# Antibody contacts on a hexapeptide-repeat transferase

A protein surface that mixes acidic, basic and nonpolar side chains poses a difficult problem: a binder must cover the nonpolar groups while replacing the water around any charges it buries. Here the surface belongs to a hexapeptide-repeat transferase from Flavobacterium urumqiense, and the binder is an antibody Fv. All structures and binding outcomes below are computed, not measured.

Target sequence: MVLDRLLFIIYGVELMSFSVNVKHLSMTHPGGVLLGGNGIYSEGRVVIMSGVKFGGKSPSDPLYKEKHQIQRVFELGDNVVIGTSSVVLGPITICDNVTIAAMSLVNKSITEPGIYAGIPAKKLSDKITYEWL

Starting design: VH: EVQLQQSGADLVKPGASVKLSCTASGFEYDEYFMHWVKQRPEQGLEWIGRIDMEEGNTKYDPKFQGKATITTDTSSNTAYLQLSSLTSEDTAVYYCASAPVPLLGSMRYWGQGTSVTVSS VL: DIQMTQSPASLSASVGETVTITCRASGNVYGYLAWYQQKQGKSPQLLVYSGSILRDGVPSRFSGSGSGTQYSLKINSLQPEDFGSYYCQHGRLNSTTFGGGTKLEIK

Structure prediction before any mutation:
Amino acid sequence: MVLDRLLFIIYGVELMSFSVNVKHLSMTHPGGVLLGGNGIYSEGRVVIMSGVKFGGKSPSDPLYKEKHQIQRVFELGDNVVIGTSSVVLGPITICDNVTIAAMSLVNKSITEPGIYAGIPAKKLSDKITYEWL
Amino acid sequence: EVQLQQSGADLVKPGASVKLSCTASGFEYDEYFMHWVKQRPEQGLEWIGRIDMEEGNTKYDPKFQGKATITTDTSSNTAYLQLSSLTSEDTAVYYCASAPVPLLGSMRYWGQGTSVTVSS
Amino acid sequence: DIQMTQSPASLSASVGETVTITCRASGNVYGYLAWYQQKQGKSPQLLVYSGSILRDGVPSRFSGSGSGTQYSLKINSLQPEDFGSYYCQHGRLNSTTFGGGTKLEIK
């Protein structure tokens, strides 16, 4: 609690540390990141760039309530990169080897590797990159 | 209420192909997988594969690569399992099962099963 | 590939007893584990998902527990309608593996 408030004051990052369970999390430019209290889970490497926001689609959705209860509204694979100022709305899952371009809205699960962009995010290519790790 | 209705039983000859169907109704979720599961007589459950009912991408257990082909008709909410080059080892009950994609592998809804018997 | 070892393969118990079925994974499954009941001649039914969450409508005498590589399904105060086969299952997006099953017979 206190450490979470210090992160907000010093870096402008809002998170609930009890709800973030990512094995290898990288935030090279953490300013403006909202991780929230919905639960972000990954057993792999995740890169979250500045201004990225995680939120719920609908508080009355039974699937959202179900996933929130277990703190796994967002389930991310290995080598997931979420570009600057993107918004991720759950409950969703993102598979391995996905790059979300800047300023994208991810409001559906992503089950195929590749590069995604847009509002809402769509697949741009099958290319898999490791550049941000 | 979600229901999965499967096609009826089949008696087929070795070497032939069969195509089973599974039609979903009552779904409130846009994104769901349809899984296919095999159960030989007096045996356990074997996962065959699954299809994303919206996007059509598939995944298979390696044991069923080349044996099984899973397809979908999104206009009718129907998934199909085609089994080729049938042998006696393919005699089994085949289930479809589904779940919302964010629940991953949890198969929340099950069809009634389709019996396939391969005999000469 | 994660292998699932389920034990025991068969189990006999009386009505009112408590039984425990275990499932061991060859590697950490991170709670991506479900339990199913299959009564004779019927389709499997989901009981527990995410390791410990009971599906709505499942009696509270069923409970799932565990983490990492070791998971258990416990049935308290066994009822006549609980006999049948039980399966654990691990899976995420690319593949799914069932345990070998446990046949529960009620004496």

Residues are numbered sequentially along each chain, not by an antibody numbering scheme.

## CDR-H3 and the flanking CDR1 loops

The first variant combines heavy-chain P100T with light-chain G31P and is predicted to bind far worse than the starting design. No reliable complex emerges, so contacts cannot explain the loss. Pro100 only grazes target Leu63 and Gly31 has no stable partner, but exchanging proline or glycine may alter loop shape.

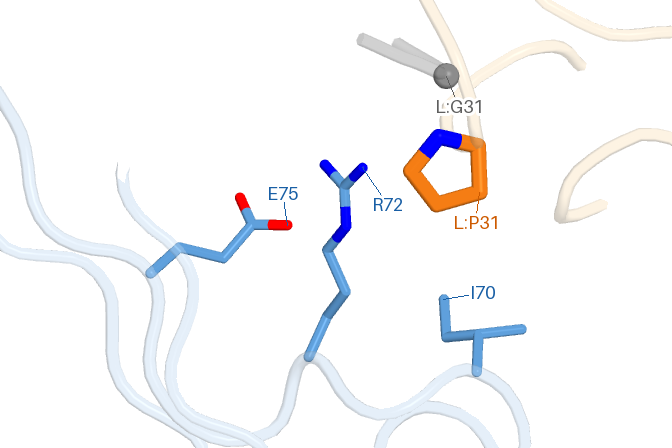
Light-chain G31P near target Ile70, Arg72 and Glu75, with the old side chain gray, the new one orange and target residues blue. Each close-up shows one of several predicted models, with close polar atoms joined by dashes; the text counts only contacts that most of the models share.

With heavy-chain E31L and P102Q plus light-chain Y32V, predicted binding is greatly reduced, and the placement is again uncertain. The mutations remove the groups that hydrogen-bond to target Ser109 and Glu75, and put a polar amide where Pro102 meets target Leu63, Pro91 and Ile92. Any of these could be costly.

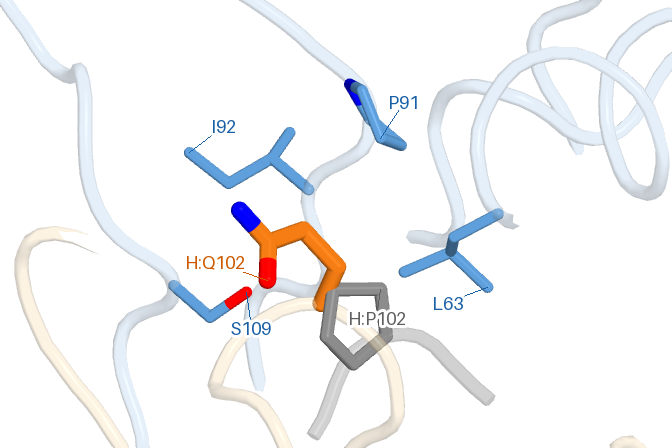
Heavy-chain P102Q with target Leu63, Pro91, Ile92 and Ser109.

Heavy-chain Y29L and E31D together reduce predicted binding. Leu29 loses the tyrosine's contact with target Leu63. The shorter Asp31 forms a salt bridge with target Lys108 but gives up hydrogen bonding to Ser109, suggesting that reach matters as well as charge.

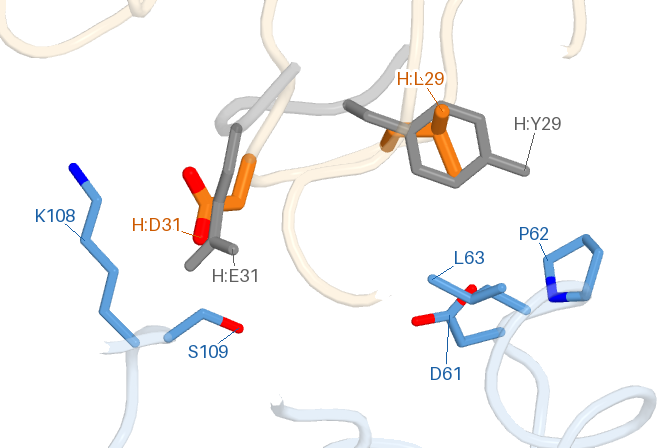
Heavy-chain E31D and Y29L near target Leu63, Lys108 and Ser109.

A variant carrying light-chain G31L and R92L is predicted to bind much worse. It cannot be placed reliably, leaving the cause open. Arg92 lies loosely beside target Glu43, Glu75 and Asp96, so removing its charge may contribute.

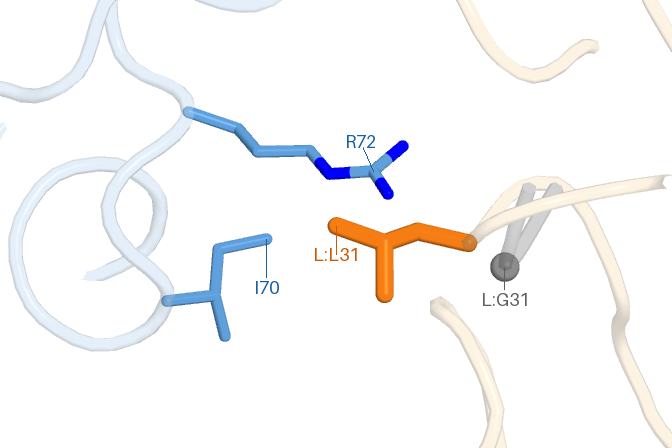
Light-chain G31L, laid onto the earlier design's pose, near target Ile70 and Arg72.

## The light-chain tyrosines and their neighbors

Pairing heavy-chain L104R with light-chain Y32R leaves predicted binding reduced. Arg104 hydrogen-bonds to target Thr93, while Arg32 trades the tyrosine's bond to target Glu75 for a salt bridge with Asp96. The antibody shifts and heavy-chain Glu31 loses its packing against target Ser109, which may outweigh the new polar contacts.

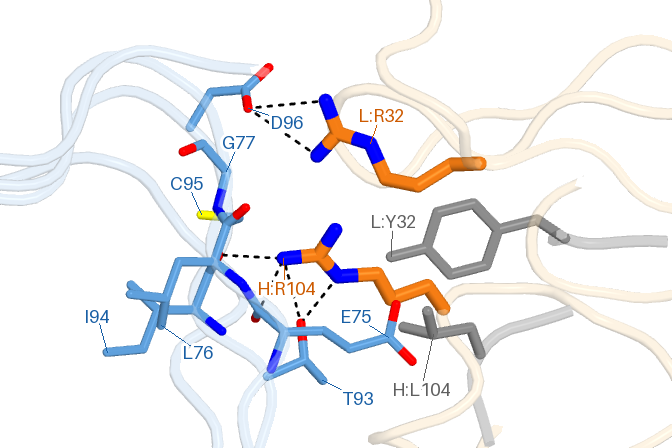
Heavy-chain L104R and light-chain Y32R near target Glu75, Thr93 and Asp96.

The light-chain combination Y32L, Y49A and L93G is predicted to bind worse. Hydrogen bonds from the tyrosines to target Glu75 and Glu66 disappear, as does the contact of Leu93 with target Thr93 and Cys95. The smaller replacements supply little in return.

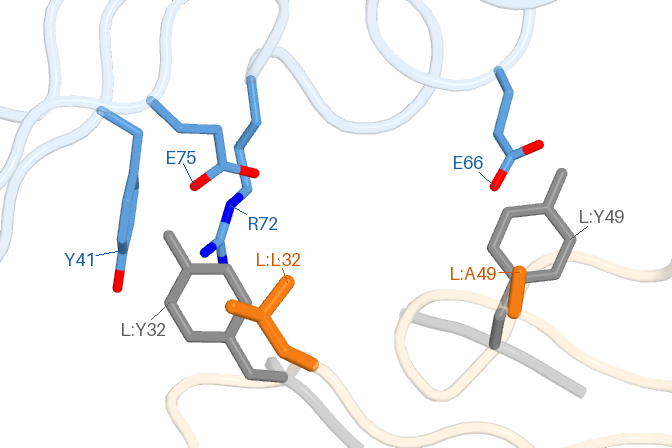
Light-chain Y32L and Y49A with target Tyr41, Glu66, Arg72 and Glu75.

With light-chain Y30H and I53V, predicted binding is improved. Tyr30 rests against target Tyr41 and Glu43, whereas His30 makes a backbone hydrogen bond with Tyr41 and also hydrogen-bonds to Glu43. Val53 keeps the contact with target Ile70. A polar ring plausibly suits this edge, although neither mutation is tested alone. Both are carried forward in the best design so far.

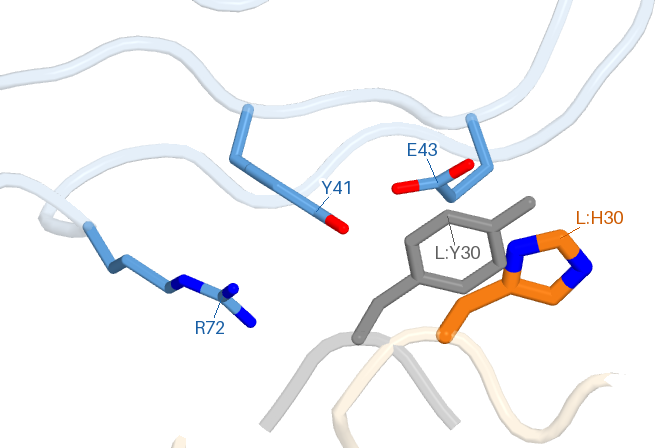
Light-chain Y30H with target Tyr41, Glu43 and Arg72.

Adding heavy-chain L104I and light-chain Y32R to that design reduces predicted binding. Ile104 keeps the contact with target Thr93 and adds Glu75, but Arg32 leaves Glu75 for the backbone of target Ile94. The antibody shifts, and heavy-chain Glu31 separates from target Ser109.

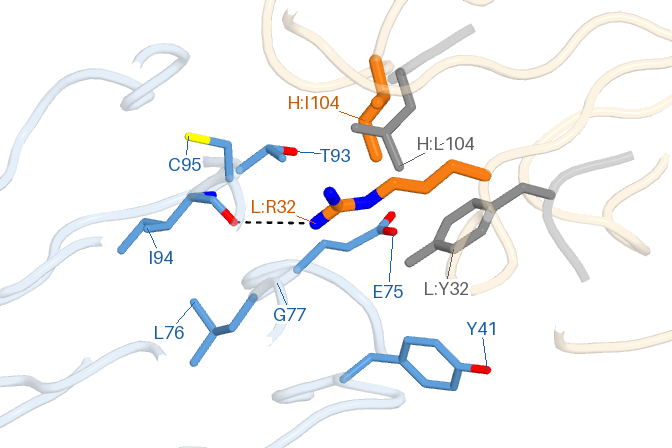
Light-chain Y32R and heavy-chain L104I near target Glu75, Thr93 and Ile94.

## Around target Leu63 and Glu66

Heavy-chain Y29F with R108Y is predicted to bind worse than the best design so far. Phe29 still touches target Leu63 but lacks the hydroxyl that, in that design, bonds to its backbone. Tyr108 replaces a salt bridge to target Glu66 with a neutral hydrogen bond, probably a poorer match for the carboxylate.

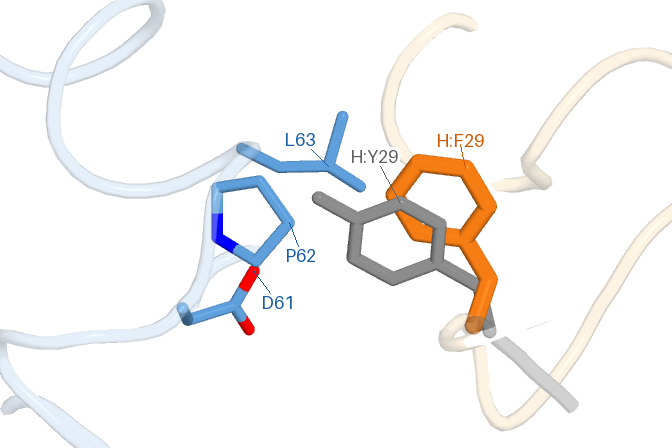
Heavy-chain Y29F beside target Asp61, Pro62 and Leu63.

Predicted binding is also reduced by heavy-chain L104F with light-chain Y49D. Asp49 puts a negative charge beside target Glu66, where tyrosine offers a hydrogen bond, and repulsion is likely. Phe104 loses the contact with target Thr93, and the shifted antibody draws heavy-chain Pro100 and Pro102 away from target Leu63.

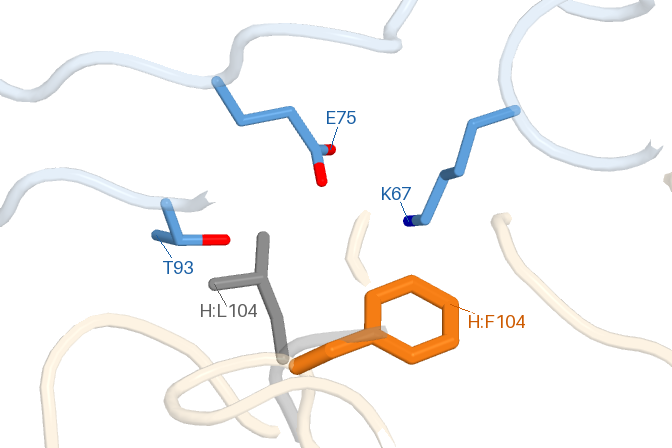
Heavy-chain L104F with target Lys67, Glu75 and Thr93.

## The CDR-H3 tip and adjacent light-chain loops

A variant with heavy-chain V101I and L104P plus light-chain G31D is predicted to bind better. Ile101 extends the valine's contact from target Ser109 to Thr111 and gains a backbone hydrogen bond with Thr93. Pro104 stays against Thr93 and may stiffen the loop. Asp31 only brushes target Arg72, but shows that this position need not be glycine. All three mutations are retained, with their separate contributions unresolved.

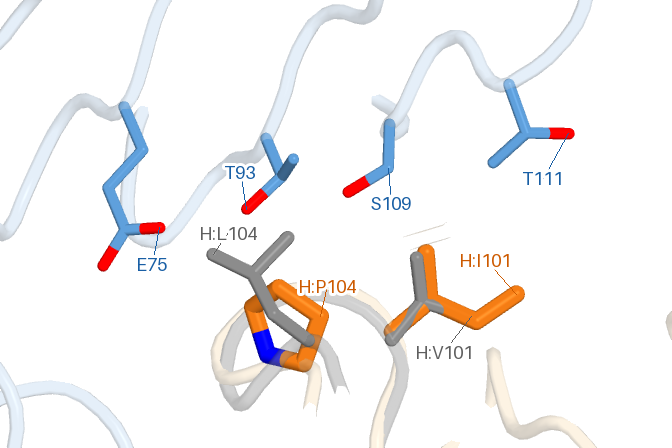
Heavy-chain V101I and L104P with target Glu75, Thr93, Ser109 and Thr111.

Combining heavy-chain L103D and P104T with light-chain L93Y reduces predicted binding. Asp103 forms a salt bridge with target Lys67, but sits near Glu66 and gives up the leucine's contact with Leu63. Thr104 loses target Thr93, and heavy-chain Glu31 no longer lies against target Ser109. A new hydrogen bond from Tyr93 to target Asp96 apparently does not compensate.

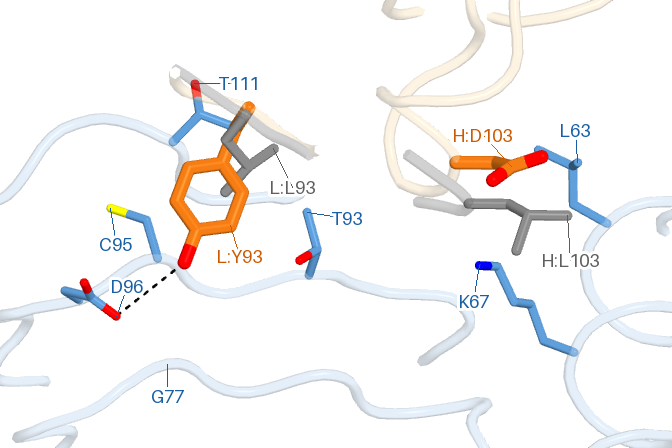
Heavy-chain L103D and light-chain L93Y near target Leu63, Lys67, Cys95 and Asp96.

Heavy-chain P102V together with light-chain Y32R improves predicted binding. Val102 keeps the proline's contacts with target Leu63, Pro91 and Ile92 and adds packing against Lys67, though a backbone hydrogen bond with Thr93 is lost. Arg32 now forms salt bridges with target Glu43 and Glu75, despite the nearby positive charge of target Arg72. In the earlier Y32R variants it finds other partners and the antibody shifts, so its value probably depends on the surrounding loops. Both mutations join the best design so far.

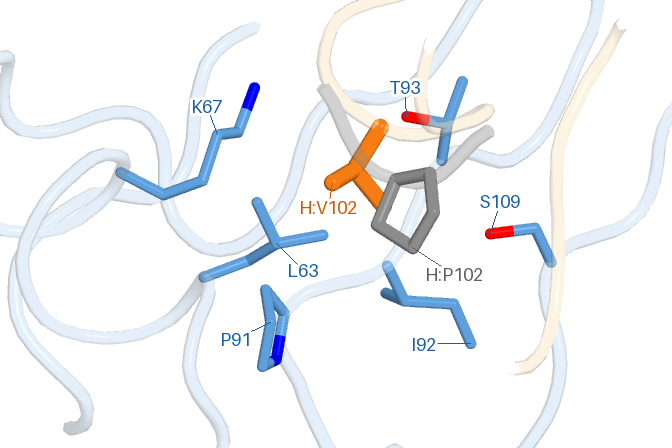
Heavy-chain P102V among target Leu63, Lys67, Pro91 and Ile92.

The variant with heavy-chain I101S and light-chain S50N and L93V is predicted to bind worse. Ser101 loses the isoleucine's contact with target Thr111, and heavy-chain Glu31 loses a hydrogen bond and packing with target Ser109. Asn50 still touches target Ile70, while Val93 keeps target Cys95 but exchanges Thr93 for Thr111. Lost nonpolar bulk at heavy-chain position 101 is one plausible cause.

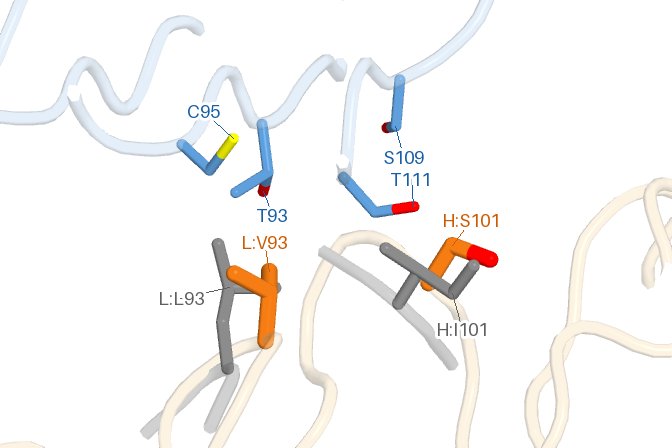
Light-chain L93V and heavy-chain I101S with target Thr93, Cys95, Ser109 and Thr111.

## The assembled interface

The best design overall carries heavy-chain V101I, P102V and L104P and light-chain Y30H, G31D, Y32R and I53V. It is predicted to bind far better than the starting design, and its interface is modelled with confidence.

Final design: VH: EVQLQQSGADLVKPGASVKLSCTASGFEYDEYFMHWVKQRPEQGLEWIGRIDMEEGNTKYDPKFQGKATITTDTSSNTAYLQLSSLTSEDTAVYYCASAPIVLPGSMRYWGQGTSVTVSS VL: DIQMTQSPASLSASVGETVTITCRASGNVHDRLAWYQQKQGKSPQLLVYSGSVLRDGVPSRFSGSGSGTQYSLKINSLQPEDFGSYYCQHGRLNSTTFGGGTKLEIK

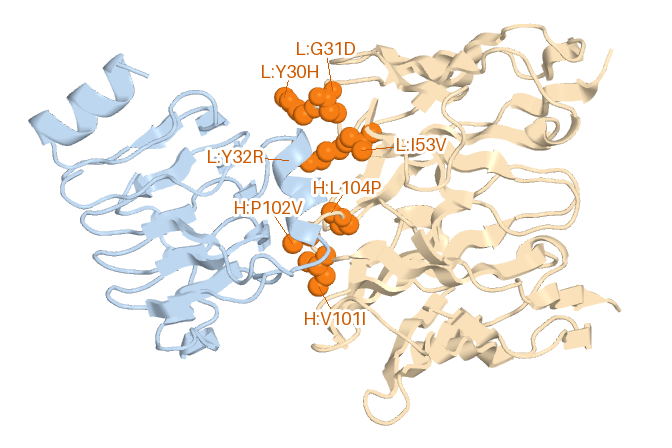
The final complex, with the target pale blue, the binder pale orange and side chains that differ from the start as orange spheres.

The predictions favor a nonpolar CDR-H3 tip, with heavy-chain Val102 against target Leu63, Pro91 and Ile92, Ile101 against Thr111, and Leu103 along Lys67. Light-chain Leu93 extends this surface over target Thr93 and Cys95.

Around that center, they favor matched polar groups. Light-chain His30, Arg32 and Arg92 serve the acidic patch at target Glu43 and Glu75, while heavy-chain Arg108 and light-chain Tyr49 hold target Glu66. On the heavy-chain side, Tyr29 covers target Leu63, Glu54 pairs with Lys108, and Glu31 reaches Ser109.

Because mutations are always tested in groups, these preferences remain inferences. The predictions argue against acidic side chains near target Glu66, polar replacements in the CDR-H3 tip, and changes that loosen heavy-chain Glu31 from target Ser109, even when a new salt bridge appears elsewhere.